Engineer: The binder covers a largely helical patch and its neighbouring loops on a tail fiber protein from Azospirillum.

The target sequence is: MLDSFFGQIALLAFDRVPKGFMKCEGQVLNYSIDKKFIPLYSLIGNRFGGNSARHEFNLPDLRGKSPVPEMCYMICVDGIYPEFDH

The starting nanobody is: QVQLQESGGGSVQAGGSLRLSCVASGSTSLILLMDWYRQAPGKQRELVAGIFVNDGTNYGDFVKGRFTISRDNAKNTVYLQMDSLKPEDTAVYYCAAYRLNPSYELEPYWGHGTQVTVSS

Backbone model:
């Protein structure tokens, strides 16, 4: 079975959002209001912006970046945590 | 299971400094965030500082630059350096850790607390 990693980007040929994903539209998330975002924040931090003093971080904004206009980038916000050496 | 042991509390005069330590033991590999909270008698528990596995930090508004959180990954230890202490900082200070369980749900663990008393 294939599971997605937190932070994994998928390019889909459709725009219905799979469970555990969000569209990559630069949304502001708050890990203090919704602690389910803590694993994603621990991986991506504020690399796409956000006000860390308010416990906010941004998803990437990939609108208009797909190779075909009908395709849609999505990011896993509820998945498995990747293992790293060290 | 994660066990947390705080140390470094005690009594100090206003304007003084203390350094708290929190050592994590047990299943520590998926701890994503370690926090310090404090609770004074009759008050709600409030966030003092937190440090993420990616080294991101946050602080409660009342800290105003007086406290610094840091960690030593080799020792599974987080530190809270508290400078310019005020009587209002008198409280029990608790270490908390948030760890992913096997279902990738975040679970909190709490230490027993260490007393900090600041005299005027």
């Amino acid at each position: 079975m294939l599971d997605s990693f937190f932070g994994q980007i998928a390019l889909l040929a459709f725009d219905r959002v799979p469970k555990g994903f969000m569209k990559c539209e630069g949304q502001v998330l708050n890990y203090s209001i919704d602690k389910k975002f803590i694993p994603l924040y621990s991986l991506i931090g504020n690399r796409f912006g956000g006000n860390s003093a308010r416990h906010e971080f941004n998803l990437p904004d990939l609108r208009g970046k797909s190779p075909v206009p009908e395709m849609c980038y999505m990011i896993c916000v509820d998945g498995i945590y990747p293992e790293f050496d060290h | 299971q994660v066990q947390l042991q705080e140390s470094g509390g005690g009594s100090v005069q206003a304007g003084g400094s203390l350094r708290l330590s929190c050592v994590a033991s047990g299943s520590t590999s998926l701890i994503l965030l370690m926090d310090w909270y404090r609770q004074a008698p009759g008050k709600q528990r409030e966030l003092v500082a937190g440090i993420f596995v990616n080294d991101g930090t946050n602080y409660g508004d009342f800290v105003k630059g007086r406290f610094t959180i840091s960690r030593d990954n080799a020792k599974n230890t987080v530190y809270l350096q508290m400078d310019s202490l005020k009587p209002e900082d008198t409280a029990v200070y608790y270490c908390a850790a948030y760890r992913l369980n096997p279902s990738y749900e975040l679970e909190p663990y709490w230490g027993h607390g260490t007393q900090v008393t600041v005299s005027s």

What does that surface offer?

Analyst: Numbering each chain sequentially, the target presents nonpolar I38 and P39 amid the rings of Y31, Y41 and Y81. All structures and outcomes here are computed, with nothing measured in a lab.

Engineer: The first round edits the binder with L32F/F52Y/Y104L. What happens?

Analyst: L32 in CDR1 rests on target P39 and Y81, F52 in CDR2 on target Y31, I38 and Y41, and Y104 in CDR3 on target I80 and Y81. Predicted affinity is far lower. No reliable pose emerges, and the edits' effects can't be separated.

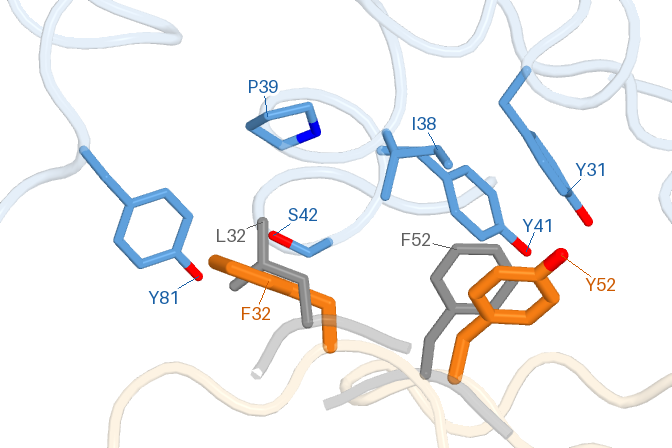
L32F and F52Y near target I38, P39, Y41 and Y81, with old side chains gray, new ones orange and target residues blue. Dashes in these pictures mark polar contacts in a single prediction; the discussion ignores those that don't recur across predictions.

Engineer: What about L30Y/Y104L/L106M?

Analyst: L30 in CDR1 grazes target Y81, Y104 lies against target I80 and Y81, and L106 in CDR3 meets target I38. This is a poorer predicted binder. Y30 gains a hydrogen bond to target E83 and M106 spreads across target K35, I38 and P39, but L104 only brushes the target, which may outweigh those gains.

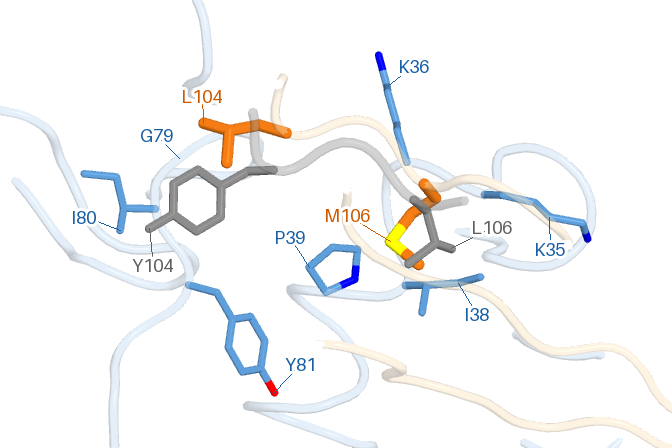
L106M and Y104L with target K35, I38, P39, I80 and Y81.

Engineer: And L30W/L33F/V53F?

Analyst: L33 in CDR1 touches target I38, while L30 skims target Y81 and V53 in CDR2 skims target S42 and Y81. Predicted affinity is much lower, with no dependable pose. The added rings may crowd the interface.

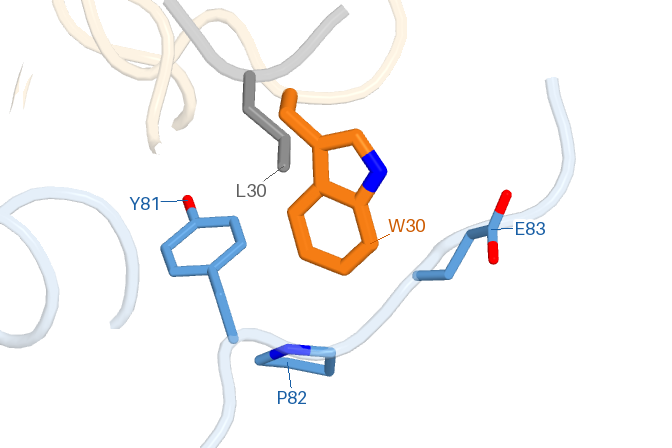
L30W beside target Y81, P82 and E83.

Engineer: How does G56D fare?

Analyst: G56 in CDR2 has no lasting target contact. Predicted affinity is essentially unchanged, so we keep the start. D56 lies against target Y41 and hydrogen-bonds to it, but binder N54 loses its backbone bonds to target Y41 and S42, apparently an even trade.

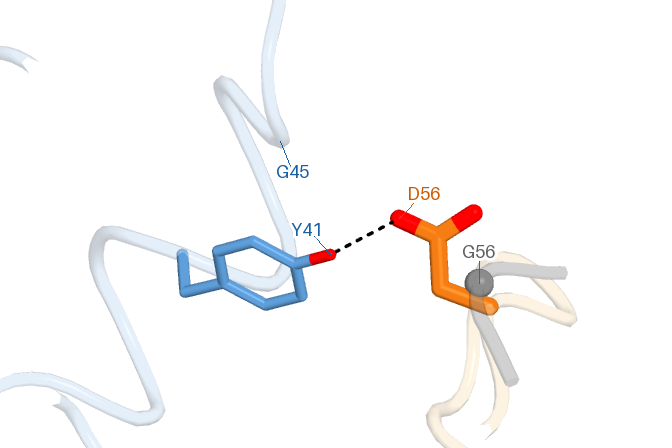
G56D with target Y41 and G45.

Engineer: What does L106Q do?

Analyst: L106 leans on target I38. The variant is a far poorer predicted binder and finds no convincing pose. A polar amide probably suits that hydrocarbon surface badly.

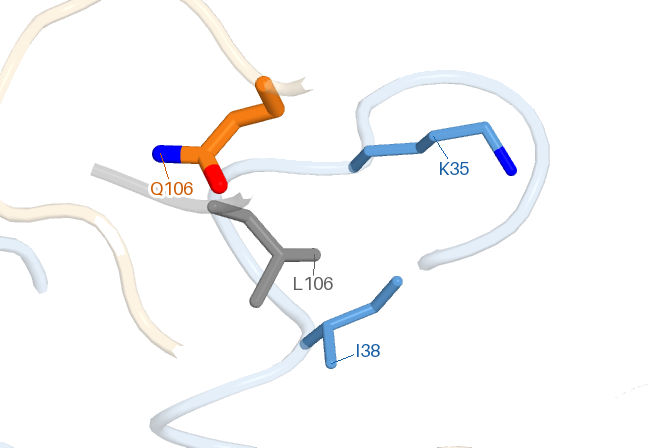
L106Q overlaid on the earlier design's pose, with target K35 and I38.

Engineer: Take F52I/V53N/L100V.

Analyst: F52 spans target Y31, I38 and Y41, V53 is peripheral, and L100 in CDR3 sits on target P39 and Y81. Predicted affinity is far lower and the pose is uncertain. Smaller side chains at 52 and 100 could leave gaps.

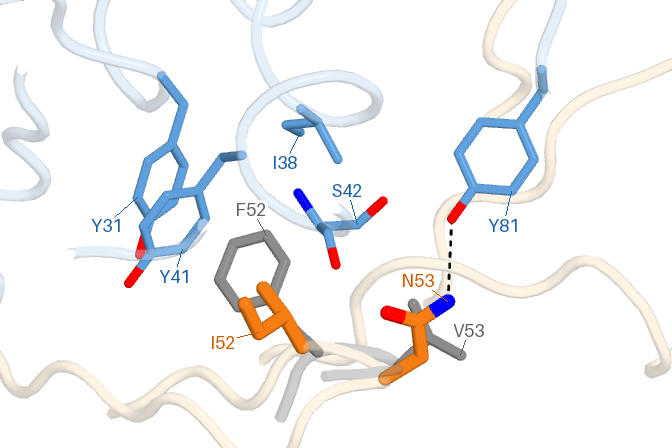
F52I and V53N near target Y31, I38, Y41 and S42.

Engineer: What of L32W/L100I?

Analyst: Both leucines contact target P39 and Y81. This is a much poorer predicted binder, with no trustworthy pose. Both replacements are hydrophobic, so shape may be the difficulty.

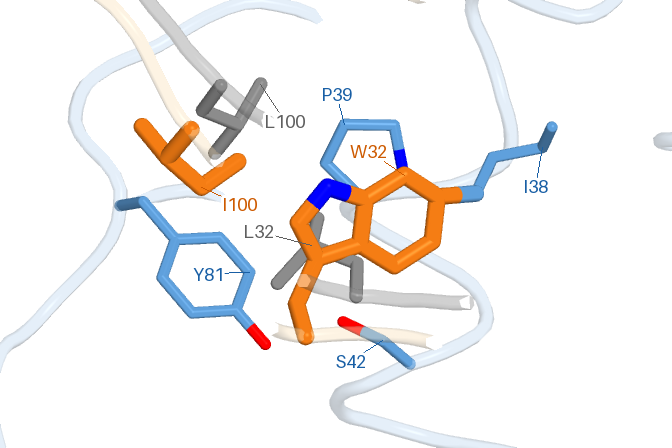
L32W and L100I around target I38, P39 and Y81.

Engineer: And F52D/L100I/Y104W?

Analyst: F52 covers target Y31, I38 and Y41, L100 target P39 and Y81, and Y104 target I80 and Y81. Predicted affinity is far lower, and the pose is unresolved. Burying a charge at 52 could be costly, though any of these edits might contribute.

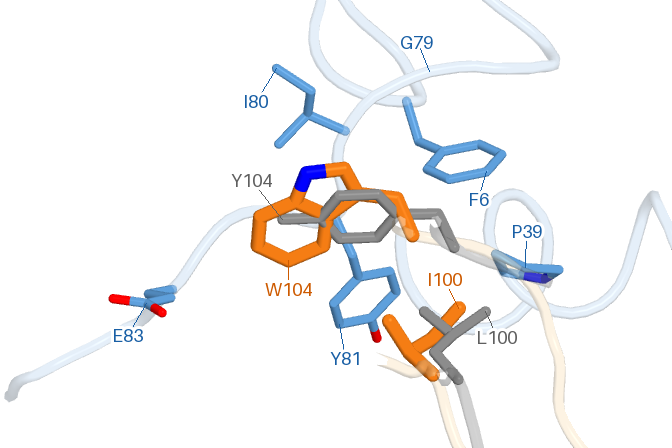
Y104W and L100I with target F6, P39, I80 and Y81.

Engineer: What happens with L32S?

Analyst: L32 nestles against target P39 and Y81. Serine makes a far poorer predicted binder, without a credible pose. It is probably too small and polar to cover those rings.

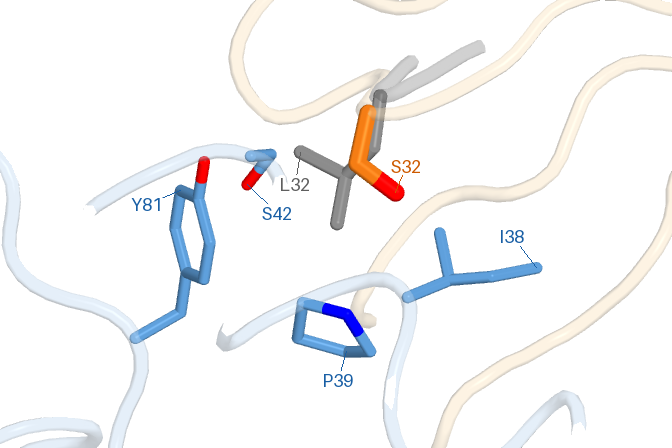
L32S facing target I38, P39, S42 and Y81.

Engineer: How about Y98W/Y104Q?

Analyst: Y98 in CDR3 only grazes target K35, and Y104 rests on target I80 and Y81. Predicted affinity is higher, and this becomes the working design. W98 settles against target K35, while Q104 keeps the contact with target I80 and hydrogen-bonds to the target's Y81 backbone. Either could explain the gain, which comes although binder N54 loses its bond to target S42.

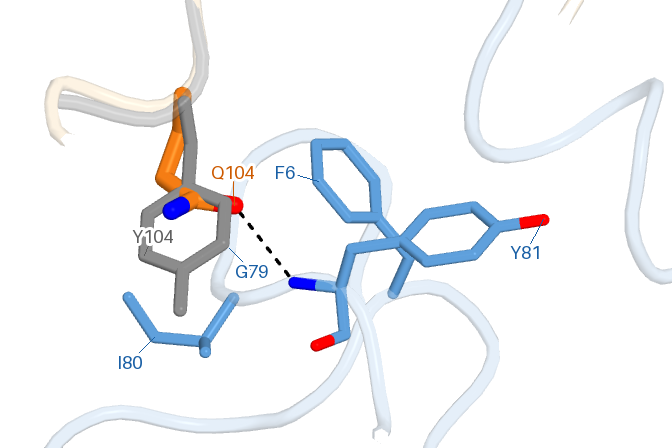
Y104Q beside target G79, I80 and Y81.

Engineer: What does L32K do to that design?

Analyst: L32 still contacts target P39 and Y81. Predicted affinity is much lower. K32 retains target Y81 but loses P39, suggesting that a flexible, charged chain covers this spot less well.

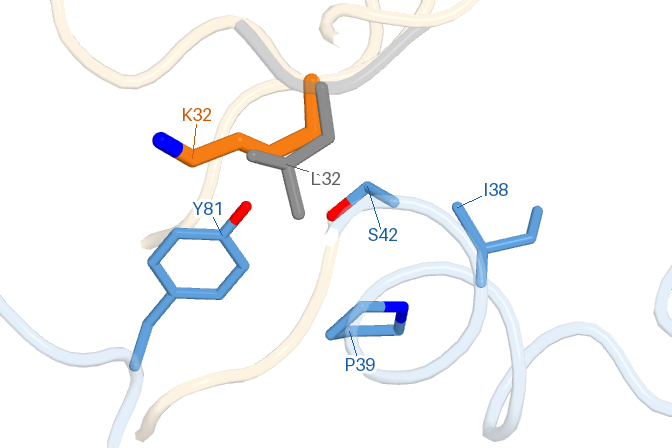
L32K near target I38, P39, S42 and Y81.

Engineer: And L33Y/N54Y/N58S?

Analyst: L33 now only brushes target I38. In CDR2, N54 bonds to the target's Y41 backbone and touches its S42, while N58 bonds to target Y31 and touches its H55. The result is a far poorer predicted binder. Y33 reaches target Y31 and I38, but Y54 and S58 hold no stable contact, so CDR2 has probably lost too much grip.

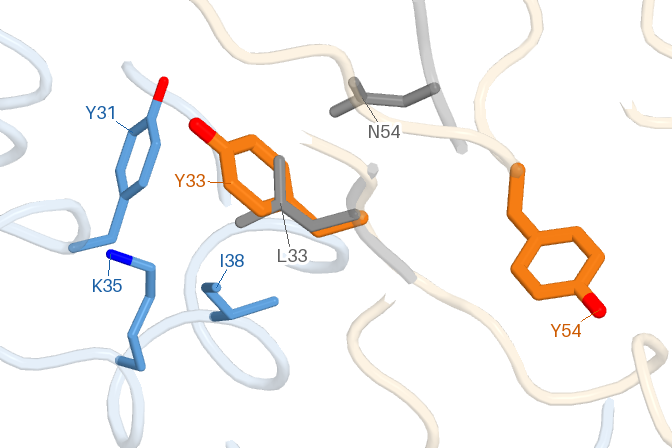
N54Y and L33Y with target Y31, K35 and I38, the old binder overlaid on the new pose.

Engineer: What comes of G56D/N58F/E105D?

Analyst: G56 skims target Y41, N58 meets target Y31 and H55, and E105 in CDR3 has no persistent contact. This is a better predicted binder and becomes the working design. D56 hydrogen-bonds to target Y41 as binder N54 lets go, F58 lies against target Y31 and H55, and D105 stays uninvolved. The binder's framework also engages target K35, with a salt bridge from D35 and a hydrogen bond from Y37. G56D alone was neutral earlier, so F58's ring is a plausible contributor, but its effect isn't isolated.

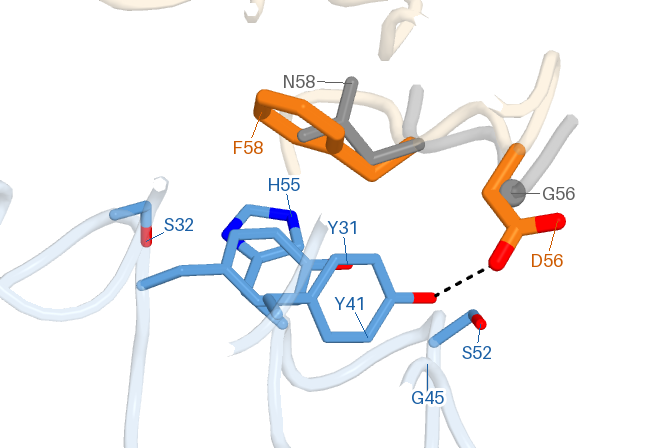
N58F and G56D with target Y31, Y41 and H55.

Engineer: How does L32K behave in this background?

Analyst: L32 again sits on target P39 and Y81. Predicted affinity is lower, though less drastically than before. K32 once more keeps only target Y81, and binder L106 reaching target P39 apparently doesn't compensate.

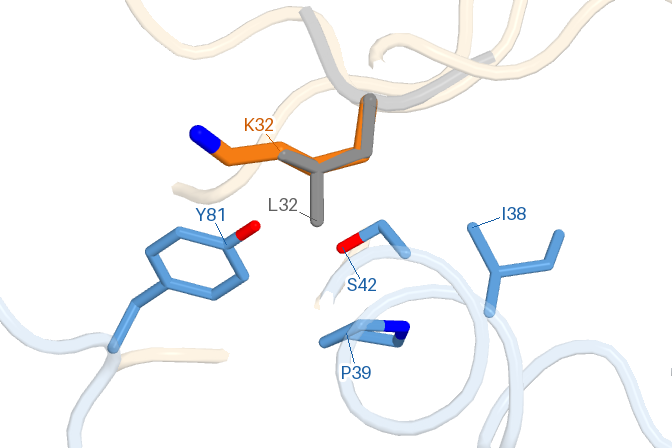
L32K alongside target I38, P39, S42 and Y81.

Engineer: What about L106I?

Analyst: L106 now touches target K35 and I38. Predicted affinity is higher, so the edit joins the working design. I106 touches the same residues, and binder W98 extends onto target I38, although binder D35 loses its salt bridge. Isoleucine's branching may allow a snugger fit, but the contacts alone don't settle it.

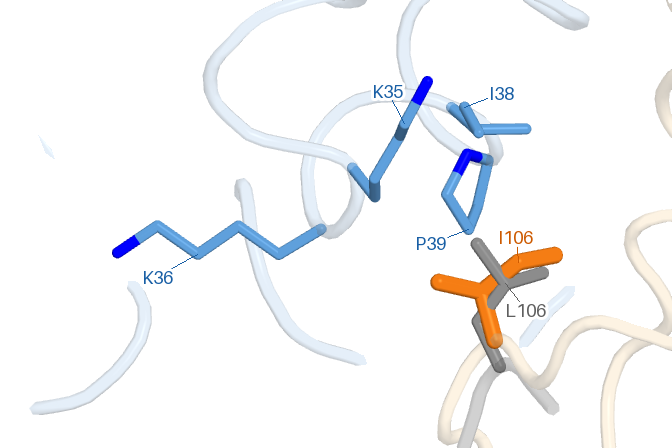
L106I with target K35, K36, I38 and P39.

Engineer: And F52L?

Analyst: F52 bridges target Y31, I38 and Y41. Leucine gives a far poorer predicted binder. L52 touches target Y41 and S42 but gives up Y31 and I38, and binder D56 and Y59 lose their hydrogen bonds to the target. The phenyl ring seems to position much of CDR2.

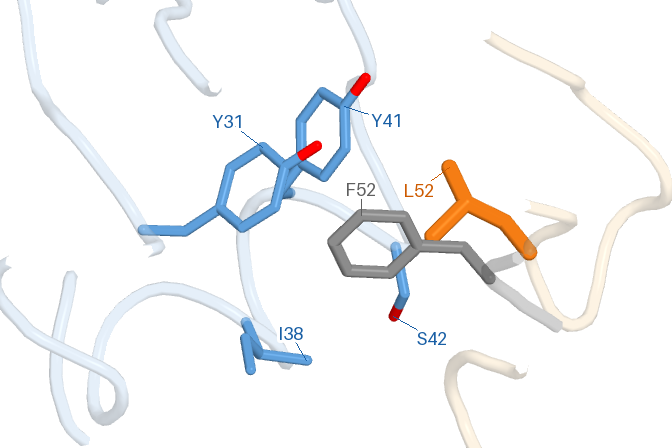
F52L among target Y31, I38, Y41 and S42.

Engineer: Which design comes out best overall?

Analyst: The one carrying G56D/N58F/Y98W/Y104Q/E105D/L106I, a far better predicted binder than the start, with a confidently modelled interface.

Its sequence is: QVQLQESGGGSVQAGGSLRLSCVASGSTSLILLMDWYRQAPGKQRELVAGIFVNDDTFYGDFVKGRFTISRDNAKNTVYLQMDSLKPEDTAVYYCAAWRLNPSQDIEPYWGHGTQVTVSS

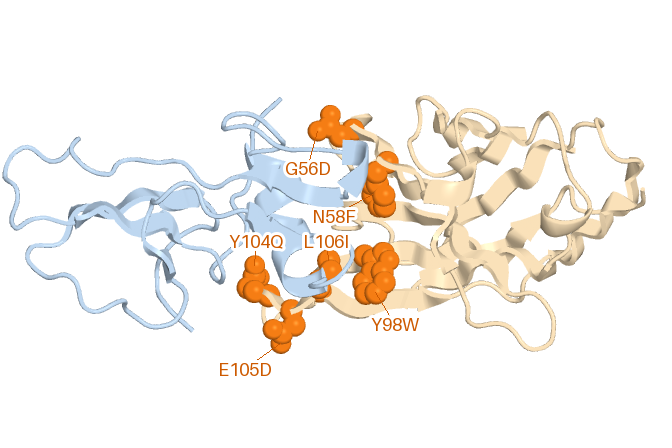
The final complex, target pale blue and binder pale orange, with side chains that differ from the start as orange spheres.

Engineer: So what does this target want from a binder?

Analyst: The predictions favor closely fitted nonpolar side chains over target I38, P39 and Y81 and the neighbouring tyrosines. Single edits give the firmest support: leucine at binder 32, phenylalanine at 52 and isoleucine at 106. Binder L33 and L100 complete that cover, though they change only in combinations.

Around this core, the favored design places W98 on target K35 and I38, and F58 on target Y31 and H55. Its hydrogen bonds run from Q104 to the target's Y81 backbone, D56 to target Y41, Y37 to target K35, and the Y59 backbone to target H55. These are supported only as parts of the whole.

The predictions argue against serine or lysine at binder 32, leucine at 52 and glutamine at 106 and, less certainly, against bulky rings in CDR1 or giving up the contacts at 54 and 58 together.